Tuning a minibinder against ribosomal protein eL22

The starting design is a helical, 92-residue minibinder that lays its first helix across large ribosomal subunit protein eL22 from Oligohymenophorea. All structures and shifts in binding described here are computed, not measured.

Target: MSFRKKTKQVKKVNLGFKIDCSQPVEDKVILIGEFAEFLKSKIKVGGKLGNLGENITISNDDKKINVQSTIPFSKRYLKYLTKKYLKKQDLRNYLYVTSSDKNSYQLRYFNIQQDQAE

Starting binder: QPQSLEGLSPEERRRAVARIRRLIAIHRYLKTEDADEVMEEYRGASRARRRQLRQRIIAMYLRRFGEVISESDVRRIAAYVAEEMAEEEAEQ

In silico complex, binder last:
């Protein structure tokens, strides 16, 4: 009985992430509510789509998405889903996802130069 | 490495965003059923034929929306849409 292996416990995690969509929302390129609903429908919990239960909460104000999670949830997974949304909306060539803080992303425009040759 | 809109004057930013919105509108139009036939031909067309098809797209857009769009914008977007169509076909 002298060998103790572990500490236990791991409490539920408390993870919070943000996606700042201020620029494309202000310019009416993205509807924040549609993006929030996309995330709710595409996040898998226990292998099951669209059933977030008590584990993950997706909310938004007028320009930003907030994701709260009590289970493991990676920042990179959120980036993947955001890129998937941009592709679905035909915006992948116009907007990119960049990290703005430890737990935050921001959507930014590419500066698209006019083609002159033909 | 993508260029951003940071550092542009307010006027320059408004012009850049206005162009982006036009490109998005063209992109979405070329993916509608109205454009299926022209985009299918565009994908397999020579450079010279693509130029003719872009003029047709400009006329179609004007008829549908009452708006004149530039040949250079159509050239950029038609190329993107044709590439997307080829990728989608290869994944099926």

On binder helix 1, I20, L23 and I24 cover a hydrophobic patch of target V29, L91, Y94, Y109 and I112, while polar neighbours meet target D27 and D90. The binder's N-terminal loop runs beside target R108 to N111, and helix 4 reaches target N93 and the C-terminal tail. Each mutant is built on the best design so far, the baseline.

Binder I24 nestles against target V29, L91 and Y94, and I24K puts a charge there. The sequence containing I24K is predicted to bind far more loosely. No reliable binding arrangement emerges, probably because burying lysine among those side chains strips away its water without supplying a counter-charge.

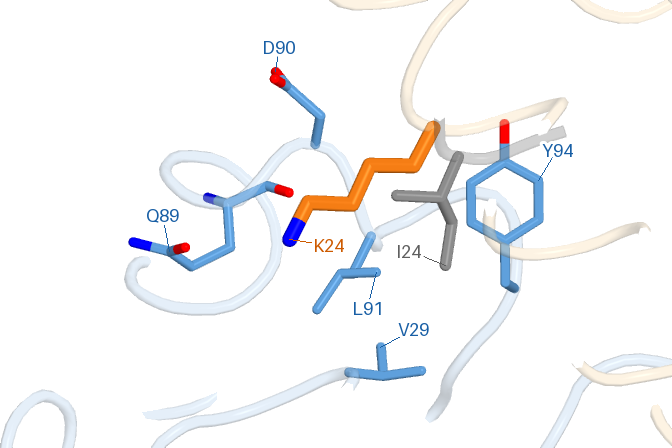
I24K beside target V29, L91 and Y94, with the old side chain gray, the new one orange and target residues blue. Only one of the repeated predictions is pictured each time, with dashes for its possible hydrogen bonds; a bond that most other predictions lack is treated as absent in the text.

S4P replaces a loop serine that only grazes target Y96, Y109 and N111. After S4P, the binder is expected to gain affinity, and this becomes the baseline. Proline itself merely brushes target N111, so the benefit may come from stiffening the loop.

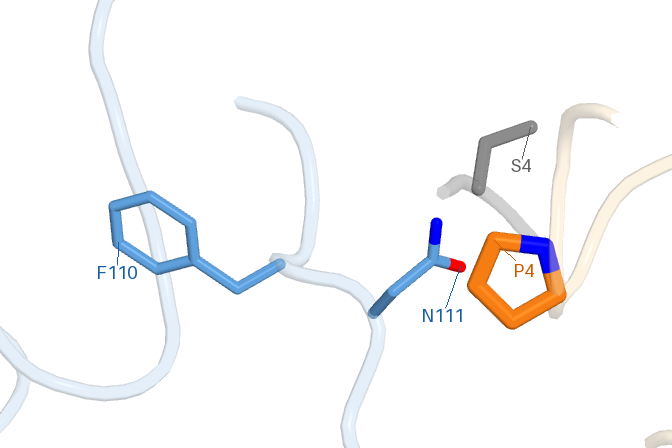
S4P near target F110 and N111, with the old binder overlaid on the new pose.

A16N and A25R in helix 1 and Q52E in helix 3 replace residues with no lasting target contact. In this mutant, predicted recognition of the target improves, and all three changes are kept. N16 hydrogen-bonds to the backbone of target F110 and I112 and rests against N111, while the other two stay uninvolved. An amide suits exposed backbone, making N16 the likeliest contributor, though it is not tested alone.

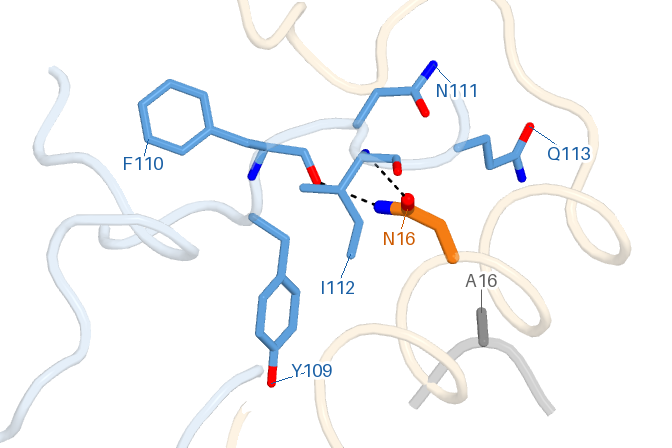
A16N alongside target F110, N111 and I112.

R21E and R50E reverse two charges. R21, in helix 1, lies against target D27 and hydrogen-bonds to its backbone, whereas R50, in helix 3, has no target partner. The result is modelled as a far looser binder than the baseline. E21 loses the hydrogen bond and puts a carboxylate beside target D27, a plausible source of repulsion. E50 stays out of contact.

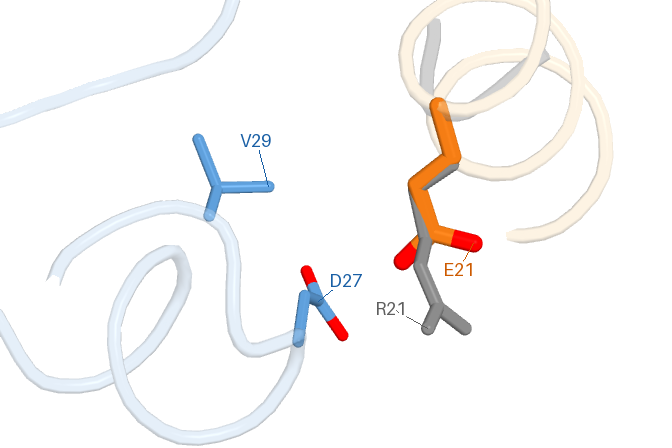
R21E next to target D27 and V29.

H27N shrinks a helix 1 residue that touches target D90 and Y94 and hydrogen-bonds to the latter. On this prediction, H27N would make binding much weaker. Asparagine still meets target D90 but loses both interactions with Y94, suggesting that the ring's reach and flat surface matter.

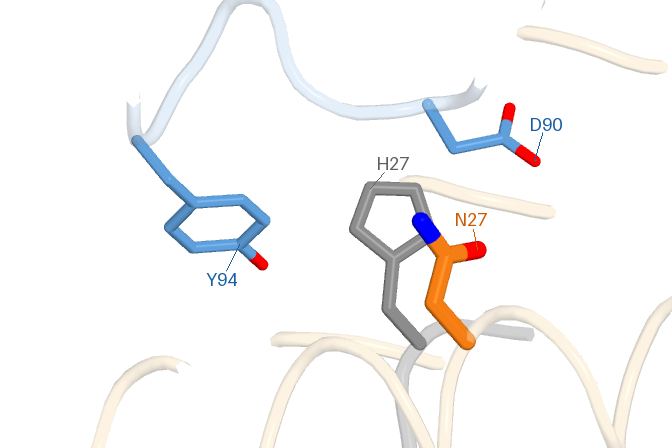
H27N with target D90 and Y94.

R21N shortens the arginine that holds target D27, and E88D shortens a helix 4 glutamate paired with target K87 and close to D90. The model estimates that together they greatly diminish binding. D88 keeps the salt bridge, but N21 hardly reaches target D27, V29 or Y109. Losing arginine's long hydrogen-bond donor may therefore be costly even without added repulsion.

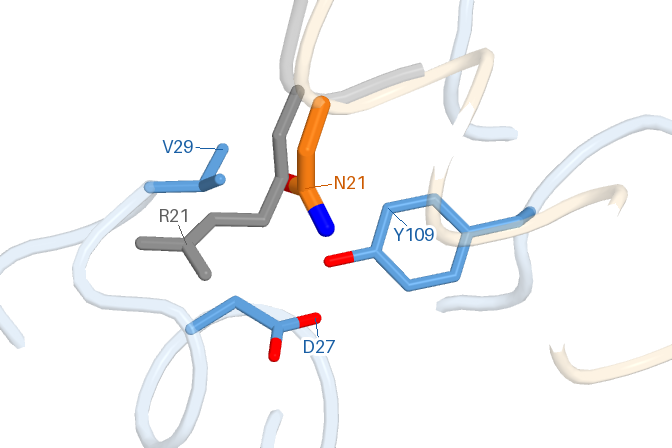
R21N near target D27, V29 and Y109.

I20V trims one carbon from a helix 1 side chain seated on target Y94, Y109 and I112. The sequence containing I20V is predicted to bind about as tightly as the baseline, so isoleucine stays. Valine reaches the same partners, apparently preserving enough branched hydrophobic surface.

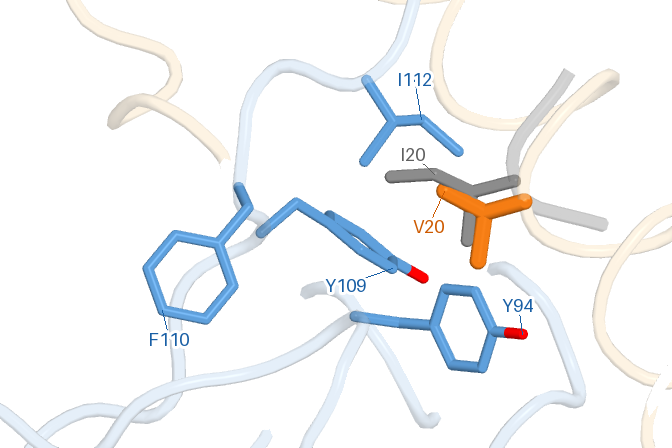
I20V against target Y94, Y109 and I112.

Q3M, L5E and E84P come together. In the loop, Q3 pairs backbones with target N111, and L5 leans on target Y109 and N111. In helix 4, E84 forms a salt bridge with target K87. After these changes, the binder is expected to lose affinity. M3 keeps its backbone bond and E5 adds one to target Y109, but E5 leaves N111 and P84 loses the bridge. Proline may also distort the helix, though the effects cannot be separated.

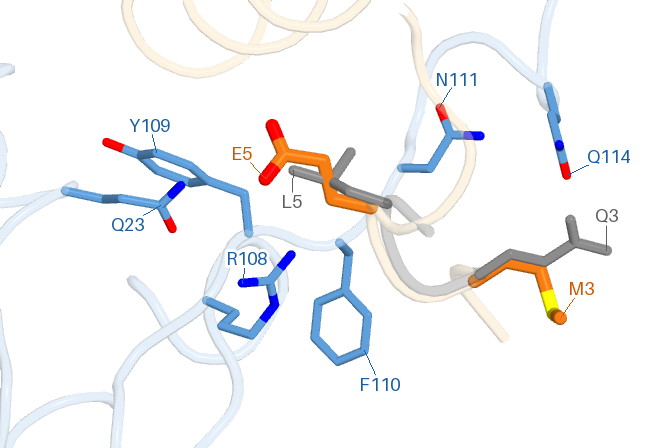
L5E and Q3M along target R108, Y109, F110 and N111.

L23M alters a helix 1 contact with target Y94 and I112, and R47P replaces a helix 3 arginine that skims target E118. Predicted recognition is roughly equal to that of the baseline, and neither change is kept. P47 makes no lasting contact, while methionine covers the same target residues as leucine, presumably because it is similarly sized and nonpolar.

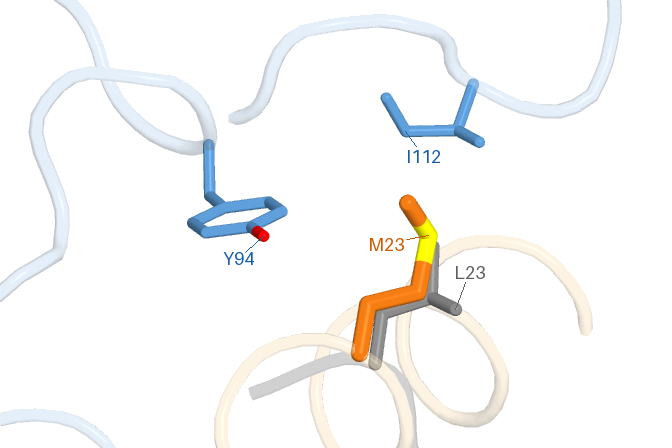
L23M beside target Y94 and I112.

I20V returns on the hydrophobic patch, now with R76Y in helix 4, where arginine touches target I112 and hydrogen-bonds to the backbone of Q114. The result is computed to be a far looser binder. V20 keeps its partners, while Y76 lies against target I112 and Q116 without the hydrogen bond. Since I20V alone makes little difference, R76Y is the likely cause, perhaps because arginine better suits the polar, acidic tail.

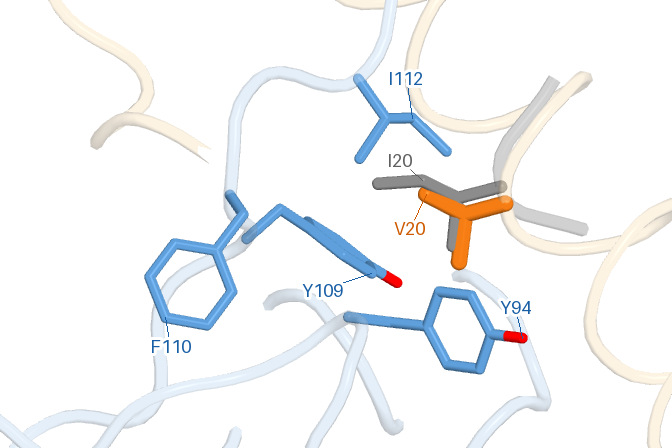
I20V among target Y94, Y109, F110 and I112.

I20R and I24T replace both isoleucines covering target V29, L91, Y94, Y109 and I112. On this prediction, they would make binding far weaker. The binder finds no convincing placement, as might be expected when charged and polar groups face a greasy surface.

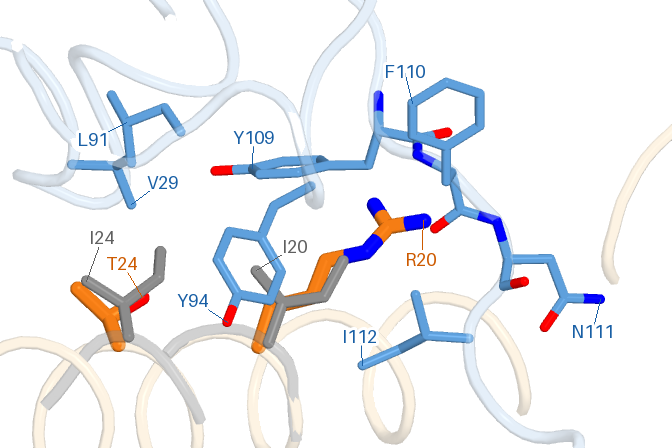
I20R and I24T overlaid on the baseline pose, near target V29, L91, Y94 and Y109.

P2I and P4Y remove two loop prolines, the first resting on target F110 and the second just brushing Y96 and N111. The model estimates that the pair diminishes binding. Y4 settles against target Y96 and F110, but I2 loses contact. Added loop flexibility may outweigh the new aromatic packing.

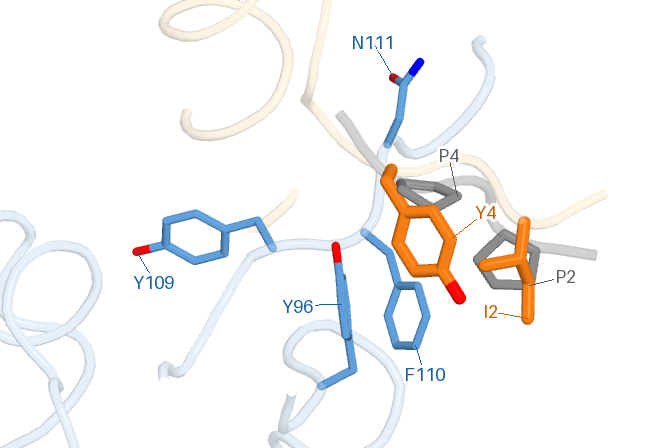
P4Y and P2I near target Y96, F110 and N111.

N16R, R54K and Y80A span helices 1, 3 and 4. N16 holds the backbone of target F110 and I112, R54 pairs with target E118, and Y80 lies on target N93. The sequence containing all three is predicted to bind more loosely. The binder shifts, with R16 meeting target Q114 instead, K54 disengaging and A80 scarcely reaching target N93. Any of these lost anchors could contribute.

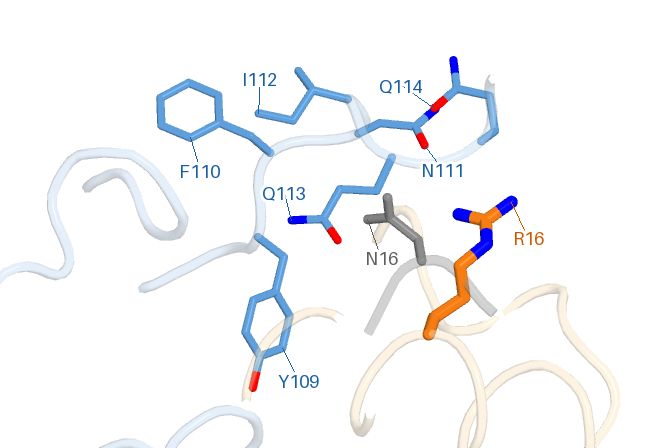
N16R beside target F110, I112 and Q114.

Q3R and E6D alter the loop, where Q3 pairs backbones with target N111 and E6 has no stable partner in the baseline. Afterwards, the binder is expected to show about the same affinity, so the baseline stands. R3 keeps the backbone bond, and D6 gains a salt bridge to target R108 that may be too exposed to add much.

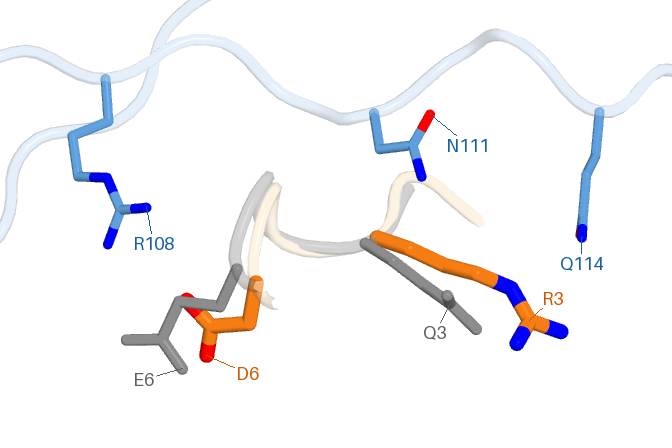
Q3R and E6D with target R108, N111 and Q114.

L5R, I20T and L23V change the loop leucine on target Y109 and N111 and two helix 1 residues covering target Y94, Y109 and I112. In this mutant, predicted recognition is far poorer. No dependable complex forms in the model, probably because the binder's hydrophobic face becomes both smaller and more polar.

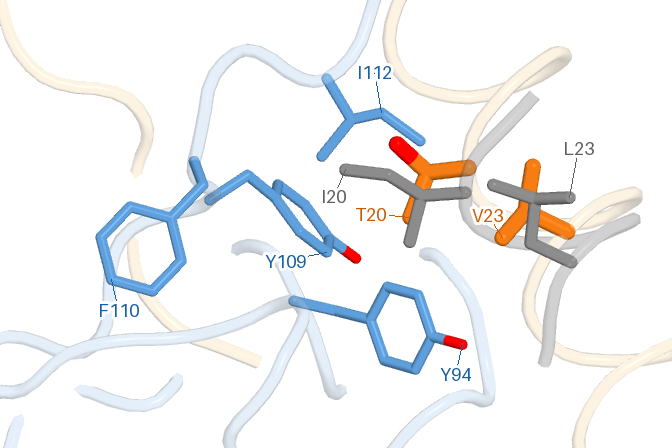
I20T and L23V overlaid on the baseline pose, near target Y94, Y109 and I112.

Q3E changes the backbone partner of target N111, and Y80L replaces the ring on target N93. The result is modelled as a much looser binder. L80 still touches target N93, E3 trades its backbone pairing for a hydrogen bond to target Y96, and binder E84 loses target K87. A displaced loop or the missing ring could be responsible.

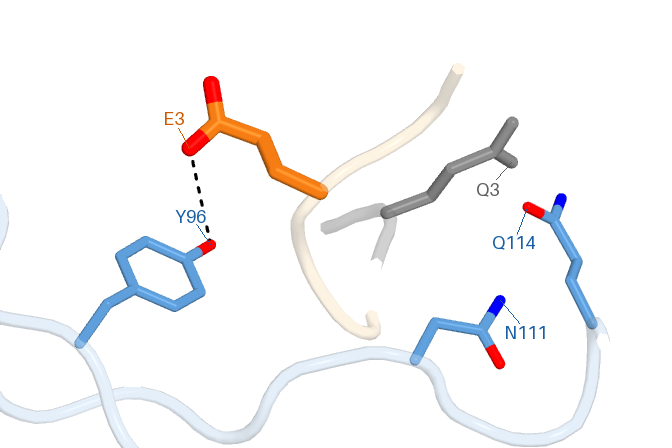
Q3E near target Y96, N111 and Q114.

D34E changes a helix 2 residue with no regular target contact, and I77A shrinks a helix 4 residue that grazes target N93 and Y94. On this prediction, the pair would make binding stronger, and both join the baseline. Neither new side chain engages the target, but binder Y80 now meets target Y94, R28 meets target D90, and R47 bonds to the backbone of target E118. Alanine may let helix 4 settle differently, though the contacts do not establish the cause.

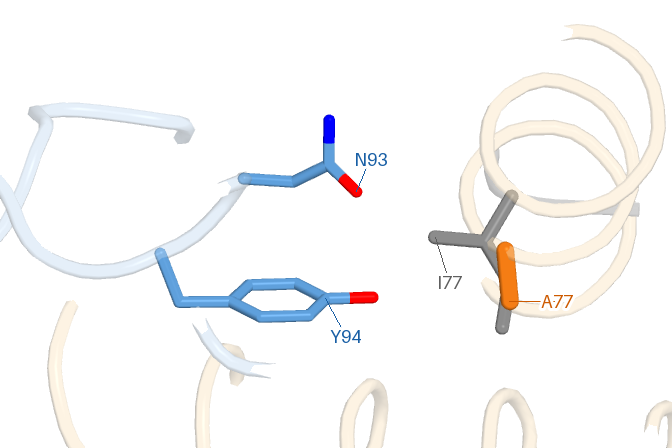
I77A beside target N93 and Y94.

E84K and E87Q remove two helix 4 acids, the first now close to target D90 and the second without a partner. The model estimates that they sharply diminish binding. K84 gains a salt bridge to target D90, yet binder V17 and R21 lose contacts with target D27, and L23 loses target I112. The new attraction may pull helix 1 out of position.

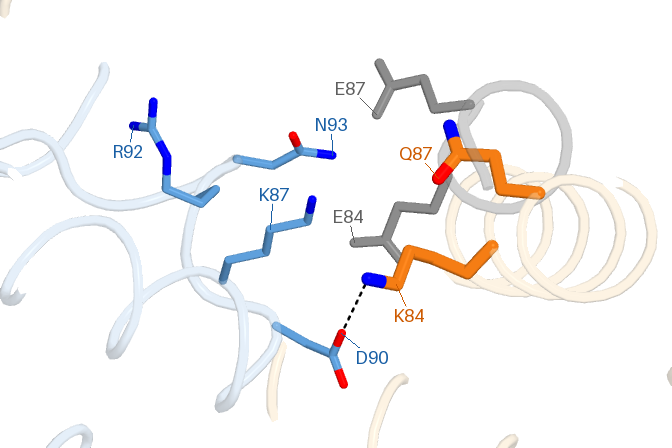
E84K and E87Q near target K87, D90, R92 and N93.

The best design overall carries S4P, A16N, A25R, D34E, Q52E and I77A. It is predicted to bind far better than the start, with a confidently modelled interface.

Final binder: QPQPLEGLSPEERRRNVARIRRLIRIHRYLKTEEADEVMEEYRGASRARRRELRQRIIAMYLRRFGEVISESDVRRAAAYVAEEMAEEEAEQ

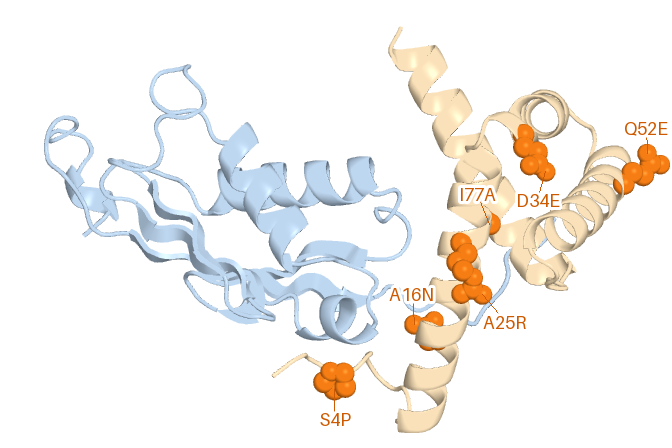
The final complex, with the target pale blue, the binder pale orange and side chains that differ from the start as orange spheres.

For this target, the predictions favor a helix with nonpolar side chains at binder positions 20, 23 and 24, covering the patch around target Y94. Valine at 20 and methionine at 23 are tolerated. Around that core they favor H27 against target Y94 and, judging from combined changes, asparagine at 16 and arginines at 21 and 76 to hydrogen-bond with the target's backbone. Proline suits position 4, while tyrosine at 80 and alanine at 77 have less direct support.

The predictions argue against charged or polar groups in the core, shorter or acidic replacements for R21, and disturbing the loop's backbone pairing with target N111. They also give little reason to chase salt bridges at the rim, especially at the expense of helix 1's contacts.